# Reading the interface between a minibinder and a RelE/StbE toxin

The target is a RelE/StbE family addiction module toxin from Bacillota, the toxic half of a bacterial toxin-antitoxin pair.

Target sequence: MDNQINYAPKAREDLLKIKSYIEEETGDIELAKKTVLDIVTTNDSLSAFPEMGQRLLINMGSKIEYRYLLCHNYLSFYRYLDQTIYIDRILNSRRDYLKILLDEVH

Starting binder, 90 residues: SKIEEVEKVLKEIKEEFKELREKGYEMPVAVLPKGGIFTVFFLVPEKGELKPGELPLNADLVFAKVFEAKSAEEIKKKVKELYEEALKEL

The predicted pose of the binder on its target:
Amino acid sequence: MDNQINYAPKAREDLLKIKSYIEEETGDIELAKKTVLDIVTTNDSLSAFPEMGQRLLINMGSKIEYRYLLCHNYLSFYRYLDQTIYIDRILNSRRDYLKILLDEVH
Amino acid sequence: SKIEEVEKVLKEIKEEFKELREKGYEMPVAVLPKGGIFTVFFLVPEKGELKPGELPLNADLVFAKVFEAKSAEEIKKKVKELYEEALKEL
């Protein structure tokens, strides 16, 4: 049984930022494209194996399990609900998560 | 297990979010276990941005902290500190 995969707007923005970051750091456009493709290809496996990612521990009354997949240095955070995988964010595992999240504080 | 200890702590501190929740703020605490270390996300979304039970990774945040811990006890202590800080600022 194949599940649908849906990238949230912020996850799509994350992918564009990842591509730009790699281009800026390496000067290698093909490496940037390859890295993004690898992330998407890794996440495509969730269509057949929605629970393959490692579980996050959440305690706010949610019945929804959050999980992540690692590809290169990037974590794709997702949830699985009603035969759909929602990719919510894609973040660098070695970057300061605090800086990324604080840039989103008003 | 360490995982079970963290789940217990998250349940215990849920009641301590009561004052922020009464002001209309959801305050999810999410823990990412990786390599024997817990990365802890303390996230306060903008009012009305979060459906009940959803993690606010896609919401606009008005307060956010991320830290690492090695035990449930460290998580509980730091979360209590952050909760008090958030109350003061919000």

The site includes a target loop from Arg55 to Met60, nearby target Tyr66 and Tyr68, and a target helix carrying Leu98 and Leu101. At the start, binder Ile3, Val6, Glu7 and Leu10 gather around target Leu57, and Glu7 forms a salt bridge with target Arg55.

All structures and binding outcomes here come from computational prediction, not measurement. Each step changes the template, meaning the best binder so far, and residues belong to the binder unless marked as the target's.

## Step 1

What happens to binding if we go with Glu26Gln, Leu57Phe and Leu61Glu?

Prediction: Binding gets weaker.

Of these loop residues, Glu26 only grazes target Met60, and neither leucine has a steady partner. The variant cannot be placed reliably, so the contacts leave the loss unexplained.

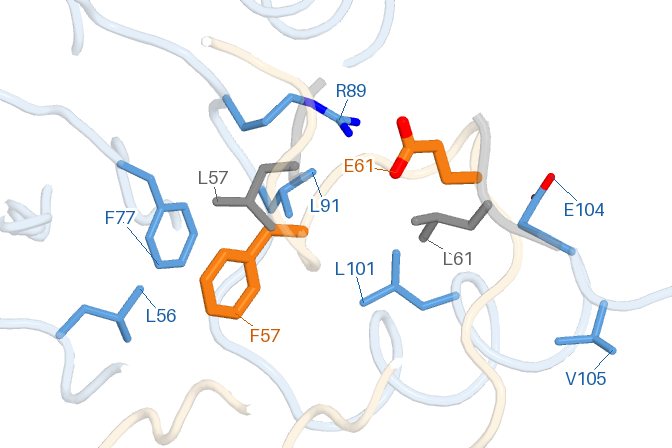
Leu57Phe and Leu61Glu near target Phe77, Leu101 and Val105, with old side chains gray, new ones orange and target residues blue. In every panel, a dashed line is a polar contact in that particular model; the text counts only contacts that most of the models share.

## Step 2

What's the binding verdict on Lys11Ser with Thr39Ile?

Prediction: Unfavorable, with weaker binding.

Neither Lys11 in the first helix nor Thr39 in the second strand holds the target steadily. With the variant's placement uncertain, no contact accounts for the result.

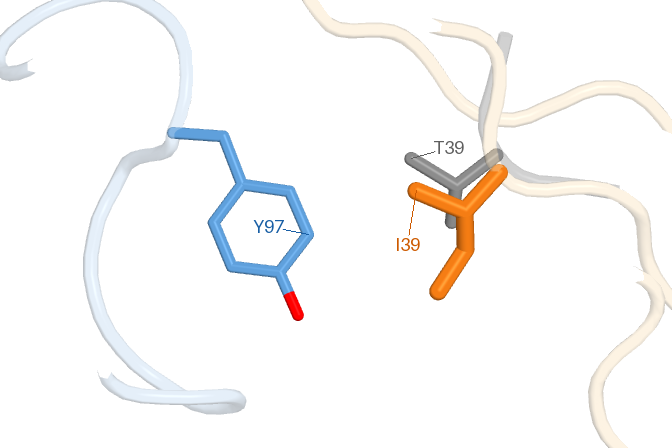
Thr39Ile near target Tyr97, laid onto the template's pose.

## Step 3

Do Pro28Val and Leu55Phe damage binding?

Prediction: They don't; binding improves greatly.

In the first strand, Pro28 only brushes target Met60, whereas Val28 rests against target Ile58 and Met60. In a loop, Leu55 meets target Tyr66, while Phe55 also reaches target Leu56, Phe77, Asp88 and Arg89. The binder shifts, the backbones of Met27 and Val29 hydrogen-bond to target Asn59, and Ala30 meets target Ile58.

Valine probably suits a strand better than proline, and the aromatic ring may fill more of the site, though neither change is tested alone. Both enter the template.

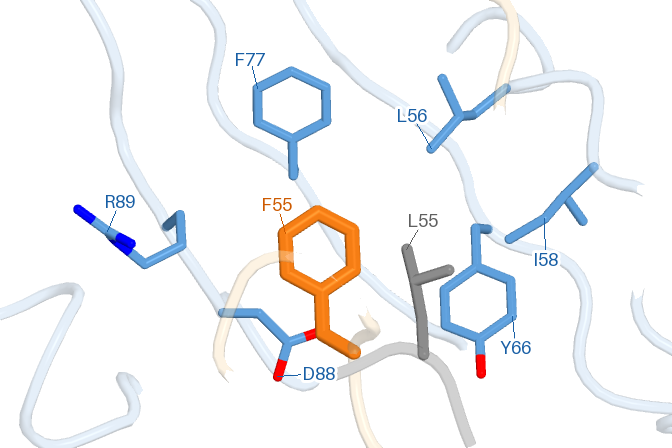
Leu55Phe among target Leu56, Tyr66, Phe77, Asp88 and Arg89.

## Step 4

How do Glu54Tyr and Asn58Arg alter the interaction?

Prediction: The interaction is diminished.

Loop position 54 keeps its backbone hydrogen bond to target Tyr66. Nearby, Arg58 trades asparagine's hydrogen bonds with target Lys10 and Asp88 for a salt bridge to that aspartate, but approaches target Arg79. Pro56 also loses target Met60. Repulsion between the arginines may offset the new bridge.

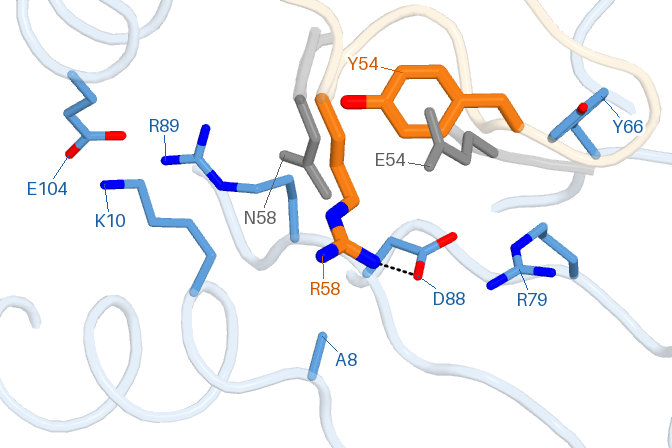
Asn58Arg and Glu54Tyr with target Lys10, Tyr66, Arg79 and Asp88.

## Step 5

Would Glu7Val, Leu10Asp and Asn58Thr help or hurt?

Prediction: They hurt badly.

No dependable pose emerges. Valine cannot keep Glu7's bridge to target Arg55, aspartate puts charge where Leu10 meets target Leu57 and Ile58, and threonine may miss Asn58's hydrogen bonds. Any of these could contribute.

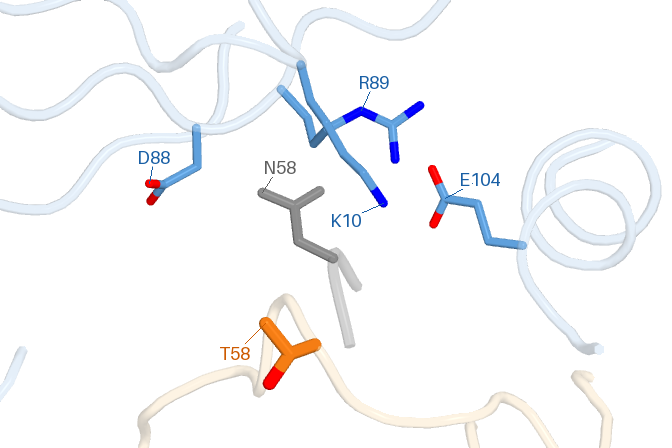
Asn58Thr laid onto the template's pose beside target Lys10, Asp88 and Arg89.

## Step 6

What happens to binding with Lys14Met and Glu54Ile?

Prediction: It weakens.

In the first helix, Met14 settles against target Asn59, which lysine only skims, but Ile54 loses the backbone bond to target Tyr66. Lys34 gains a hydrogen bond to target Ser93, while Val28, Ala30 and Leu50 lose contacts along the target loop. These scattered losses may outweigh the gains.

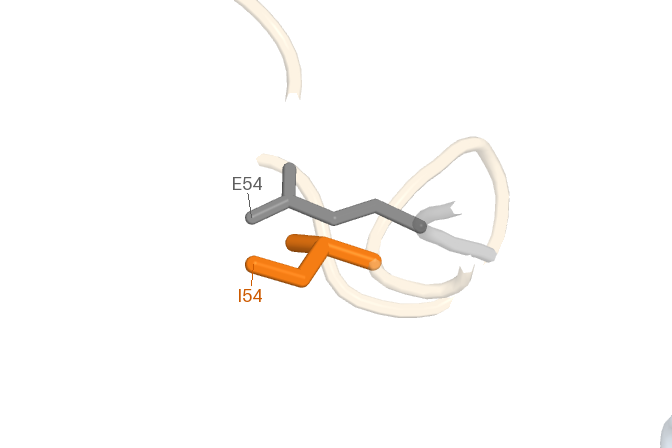
Glu54Ile, with no target residue close enough to draw.

## Step 7

What's the verdict on Val28Ala with Phe55Tyr?

Prediction: Strongly unfavorable, with much weaker binding.

Alanine offers less surface to target Ile58 and Met60, and tyrosine brings a hydroxyl to the ring beside target Leu56 and Phe77. Both are plausible costs, but the variant's pose is too uncertain to confirm either.

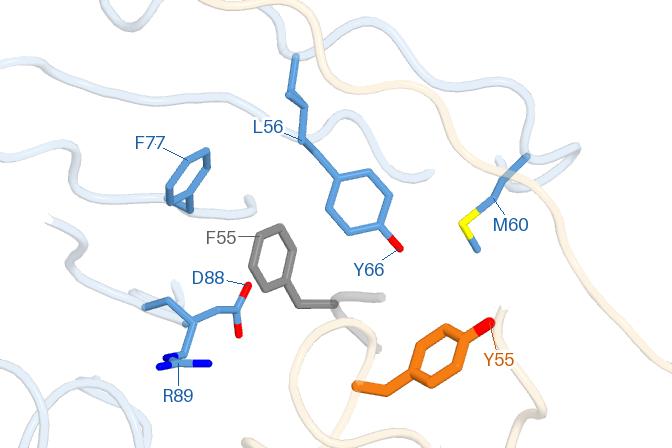
Phe55Tyr laid onto the template's pose among target Leu56, Tyr66 and Phe77.

## Step 8

Do Ala30Leu, Leu57Lys and Asp60Lys damage binding?

Prediction: They do; binding suffers severely.

In the template, Ala30 fits against target Leu56 and Ile58, Leu57 touches target Leu101, and Asp60 grazes target Glu104. The variant has no reliable placement. Crowding at strand position 30, or charge at loop position 57, could be responsible.

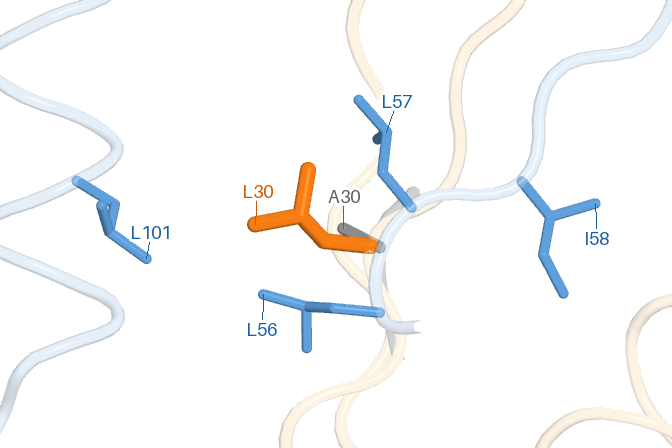
Ala30Leu beside target Leu56, Leu57, Ile58 and Leu101.

## Step 9

How do Val6Ile and Leu43Arg alter the interaction?

Prediction: It is greatly diminished.

Val6 lies against target Leu57, and Leu43 in the second strand just reaches target Leu101. Extra bulk in the helix or charge near a hydrophobic patch might interfere, though no trustworthy pose shows how.

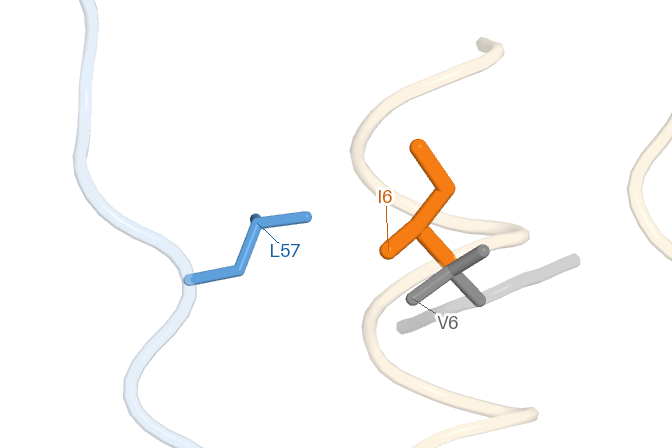
Val6Ile next to target Leu57.

## Step 10

Would Glu7Phe and Leu57Lys help or hurt?

Prediction: They hurt a great deal.

Phenylalanine cannot form Glu7's salt bridge with target Arg55, and lysine is probably a poor neighbor for target Leu101. The binder's position is unresolved. Leu57Lys also appears in step 8, but never alone, so its share is unknown.

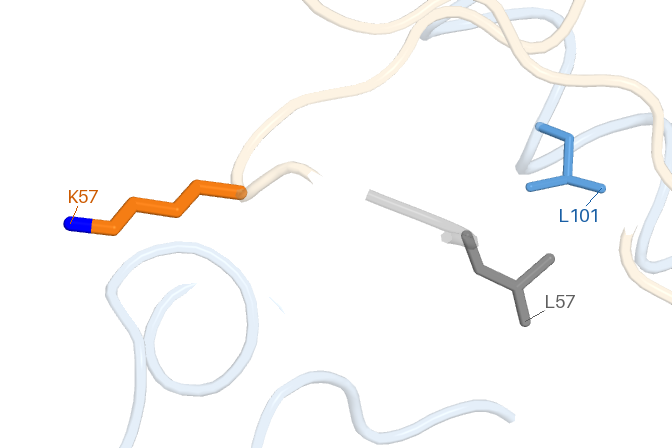
Leu57Lys laid onto the template's pose near target Leu101.

## Step 11

What happens if we go with Lys34Leu and Glu68Asp?

Prediction: Binding improves.

In the first strand, Lys34 touches target Leu70, whereas Leu34 meets target Leu75. In the third, Glu68 has no steady partner, but the shorter Asp68 forms a salt bridge with target Arg95. Phe41 moves from target Tyr97 and Leu101 to target Leu98 and Leu102, and Ala64 also gains the latter. Hydrophobic matching and charge pairing may both help, and both changes join the template.

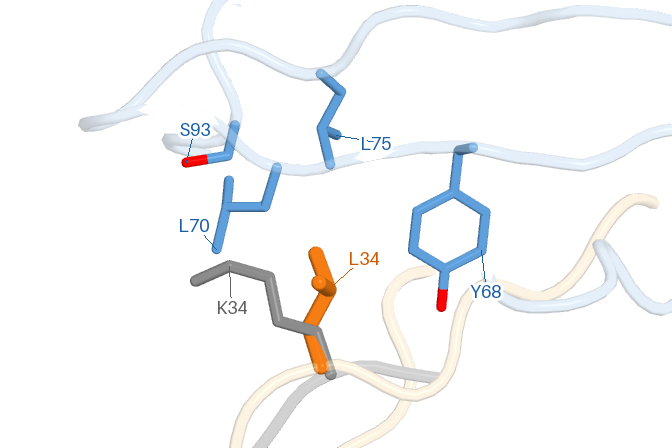
Lys34Leu with target Tyr68, Leu70, Leu75 and Ser93.

## Step 12

What's the verdict on Val31Ala, Pro33Asp and Glu54Ile?

Prediction: Favorable, with stronger binding.

These positions keep their backbone hydrogen bonds to target Leu57, Tyr68 and Tyr66, respectively. Leu32 gains target Leu75 and Pro56 regains target Met60, while Leu10, Met27 and Gly53 give up contacts. The cause is unclear, though a subtle resettling is possible. Glu54Ile also features in step 6, so its effect cannot be read from either group. All three changes carry forward.

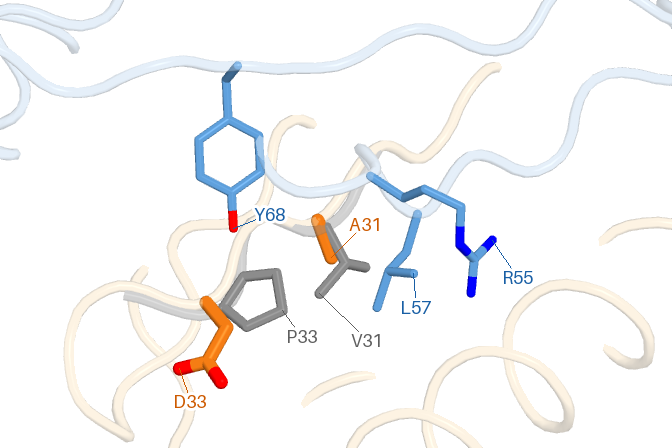
Pro33Asp and Val31Ala near target Arg55, Leu57 and Tyr68.

## Step 13

Do Val28Ser and Gly53Asp damage binding?

Prediction: They do; binding suffers.

The small, polar Ser28 keeps target Met60 but loses target Ile58. In the loop, Asp53 loses glycine's backbone bond to target Arg79 and forms no salt bridge in return. Opposite charges apparently need suitable geometry as well as proximity.

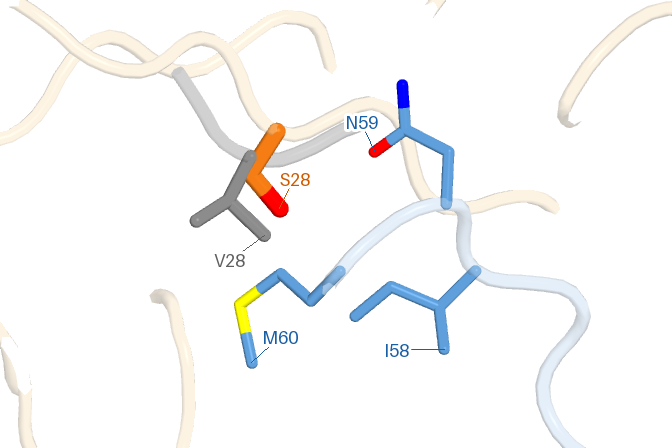
Val28Ser beside target Ile58, Asn59 and Met60.

## Step 14

How do Asp33Leu and Pro52Asp alter the interaction?

Prediction: They leave it essentially unaltered.

Position 33 bonds to target Tyr68 through its backbone, as it does with proline or aspartate, which may explain the tolerance. Loop residue Pro52 has only a glancing contact with target Ile64 to lose. Phe41 and Leu50 shed some packing, and the template stays as it is.

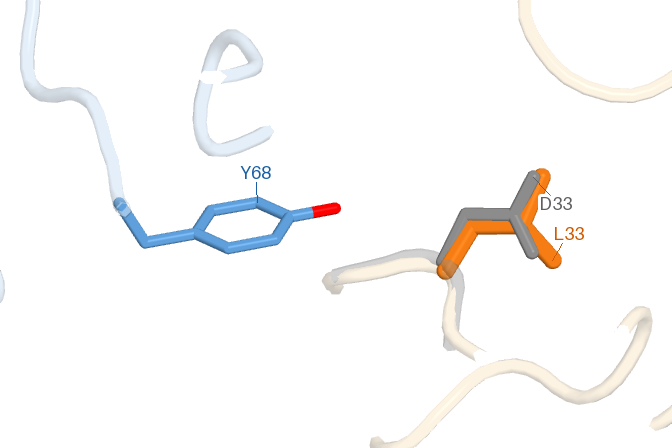
Asp33Leu next to target Tyr68.

## Step 15

Would Glu7Trp and Ala30Trp help or hurt?

Prediction: They hurt severely.

Trp7 reaches target Ile58 but sacrifices the bridge to target Arg55. Trp30 keeps target Leu56 and loses target Ile58. New contacts form around target Met60, yet Leu10 and Val28 lose packing, suggesting that the large rings disturb a close fit.

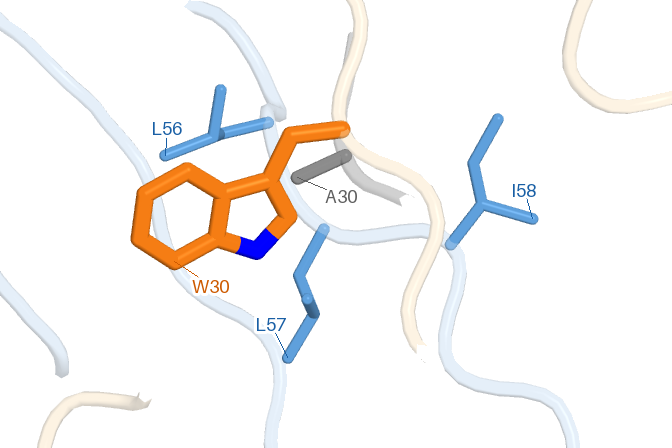
Ala30Trp with target Leu56, Leu57 and Ile58.

## Step 16

What happens with Val28Tyr, Ala31Ser and Gly53Gln?

Prediction: Binding gets much weaker.

Tyr28 keeps target Ile58 but exchanges target Met60 for target Ser62. Ser31 preserves its backbone bond, while Gln53 loses the one to target Arg79. The binder shifts, and Leu50, Phe55 and Asn58 lose contacts. Tyrosine may be too large here, or the loop may need glycine's flexibility.

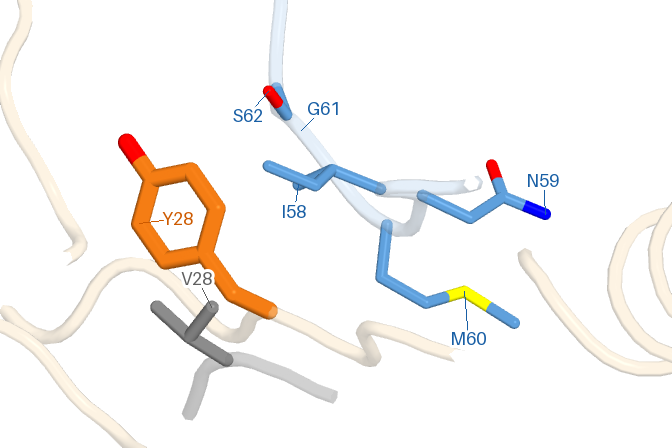
Val28Tyr alongside target Ile58, Met60 and Ser62.

## Step 17

What's the verdict on Leu57Ile with Ala64Ser?

Prediction: Very unfavorable, with far weaker binding.

Ile57 retains a backbone bond to target Arg89 and adds packing against target Phe77, Arg89 and Leu91. In the third strand, however, Ser64 gives up alanine's close fit with target Leu102 and Val105, and Phe55, Pro56 and Leu61 lose contacts. A hydroxyl may suit that hydrophobic surface poorly, or isoleucine's branching may distort the loop.

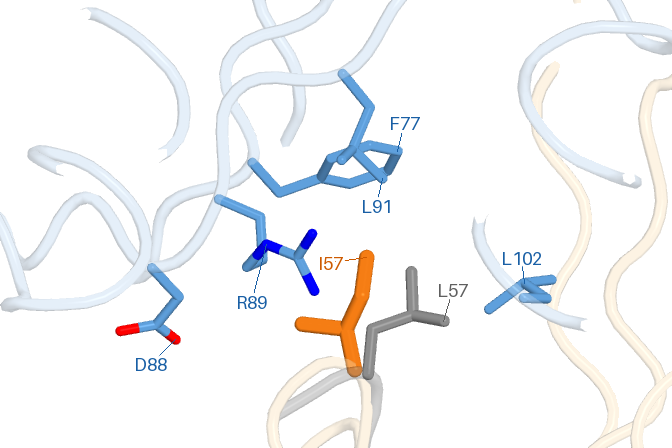
Leu57Ile among target Phe77, Arg89 and Leu91.

## Step 18

Do Leu10Tyr and Val66Met damage binding?

Prediction: They do; binding suffers greatly.

Tyr10 adds a hydrogen bond to the backbone of target Leu57, but Glu7 loses its packing there. In the third strand, Val66 meets target Leu98, Lys99 and Leu102, whereas Met66 meets target Arg95 and Leu98. The longer side chains may fit less snugly despite their new contacts.

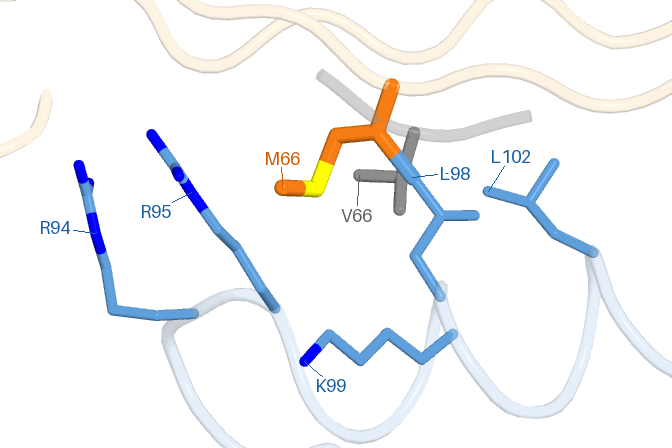
Val66Met near target Arg95, Leu98, Lys99 and Leu102.

## Step 19

How do Leu32Gly and Val66Tyr alter the interaction?

Prediction: It is sharply diminished.

Glycine removes the side chain covering target Leu56, Tyr68 and Leu75, and may loosen the first strand. Tyr66 hydrogen-bonds to the backbone of target Arg95 but abandons valine's partners. Gains at Leu34, Phe41 and Asn58 apparently cannot repay the lost hydrophobic packing.

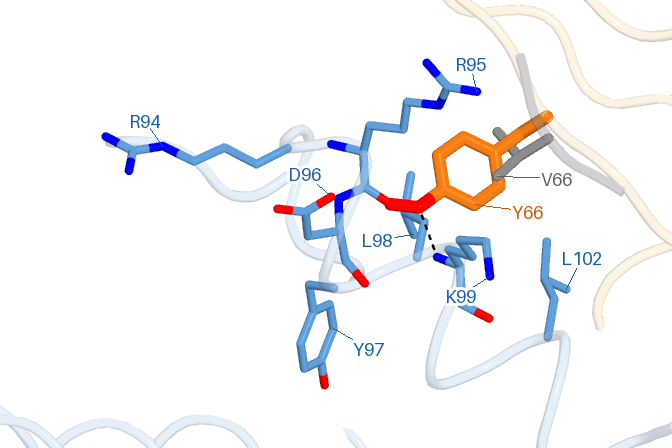
Val66Tyr beside target Arg95, Leu98, Lys99 and Leu102.

## What this target wants

The best design is the template from step 12, predicted to bind far better than the start, with a confidently modelled interface. It carries Pro28Val, Val31Ala, Pro33Asp, Lys34Leu, Glu54Ile, Leu55Phe and Glu68Asp.

Final sequence: SKIEEVEKVLKEIKEEFKELREKGYEMVVAALDLGGIFTVFFLVPEKGELKPGIFPLNADLVFAKVFDAKSAEEIKKKVKELYEEALKEL

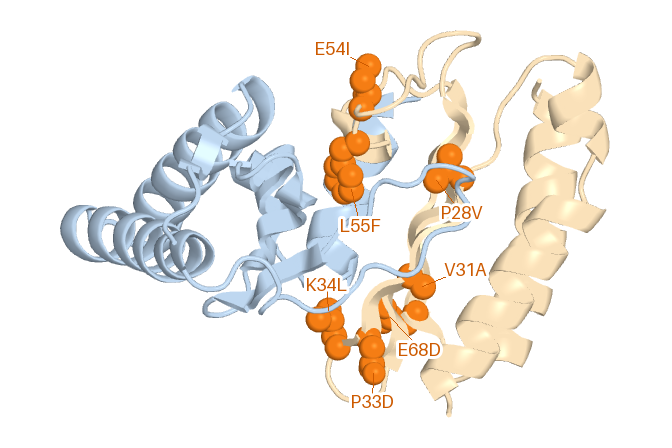
The final complex, with the target pale blue, the binder pale orange and side chains that differ from the start as orange spheres.

The predictions favor close hydrophobic cover of the target loop from Leu56 to Met60: aliphatic residues at binder positions 3, 6 and 10, valine at 28, alanine at 30 and leucine at 32. They favor Phe55 against target Tyr66 and Phe77, Leu34 against target Leu75, and Phe41 with compact Ala64 and Val66 along the target helix.

Around this core, the favored design pairs Glu7 and Asp68 with target Arg55 and Arg95, and keeps neutral Asn58 beside target Asp88. Positions 29, 31, 33, 53, 54 and 57 hydrogen-bond through their backbones. Position 33 appears tolerant, while only glycine keeps the bond at 53 among the residues tried.

Because the changes come in groups, the warnings are inferences. The predictions argue against large rings at 7, 10, 28, 30 and 66, shrinking 28 or 32, polar groups on hydrophobic patches, and positive charge near target Arg79. They favor preserving the surrounding fit over adding a contact at its expense.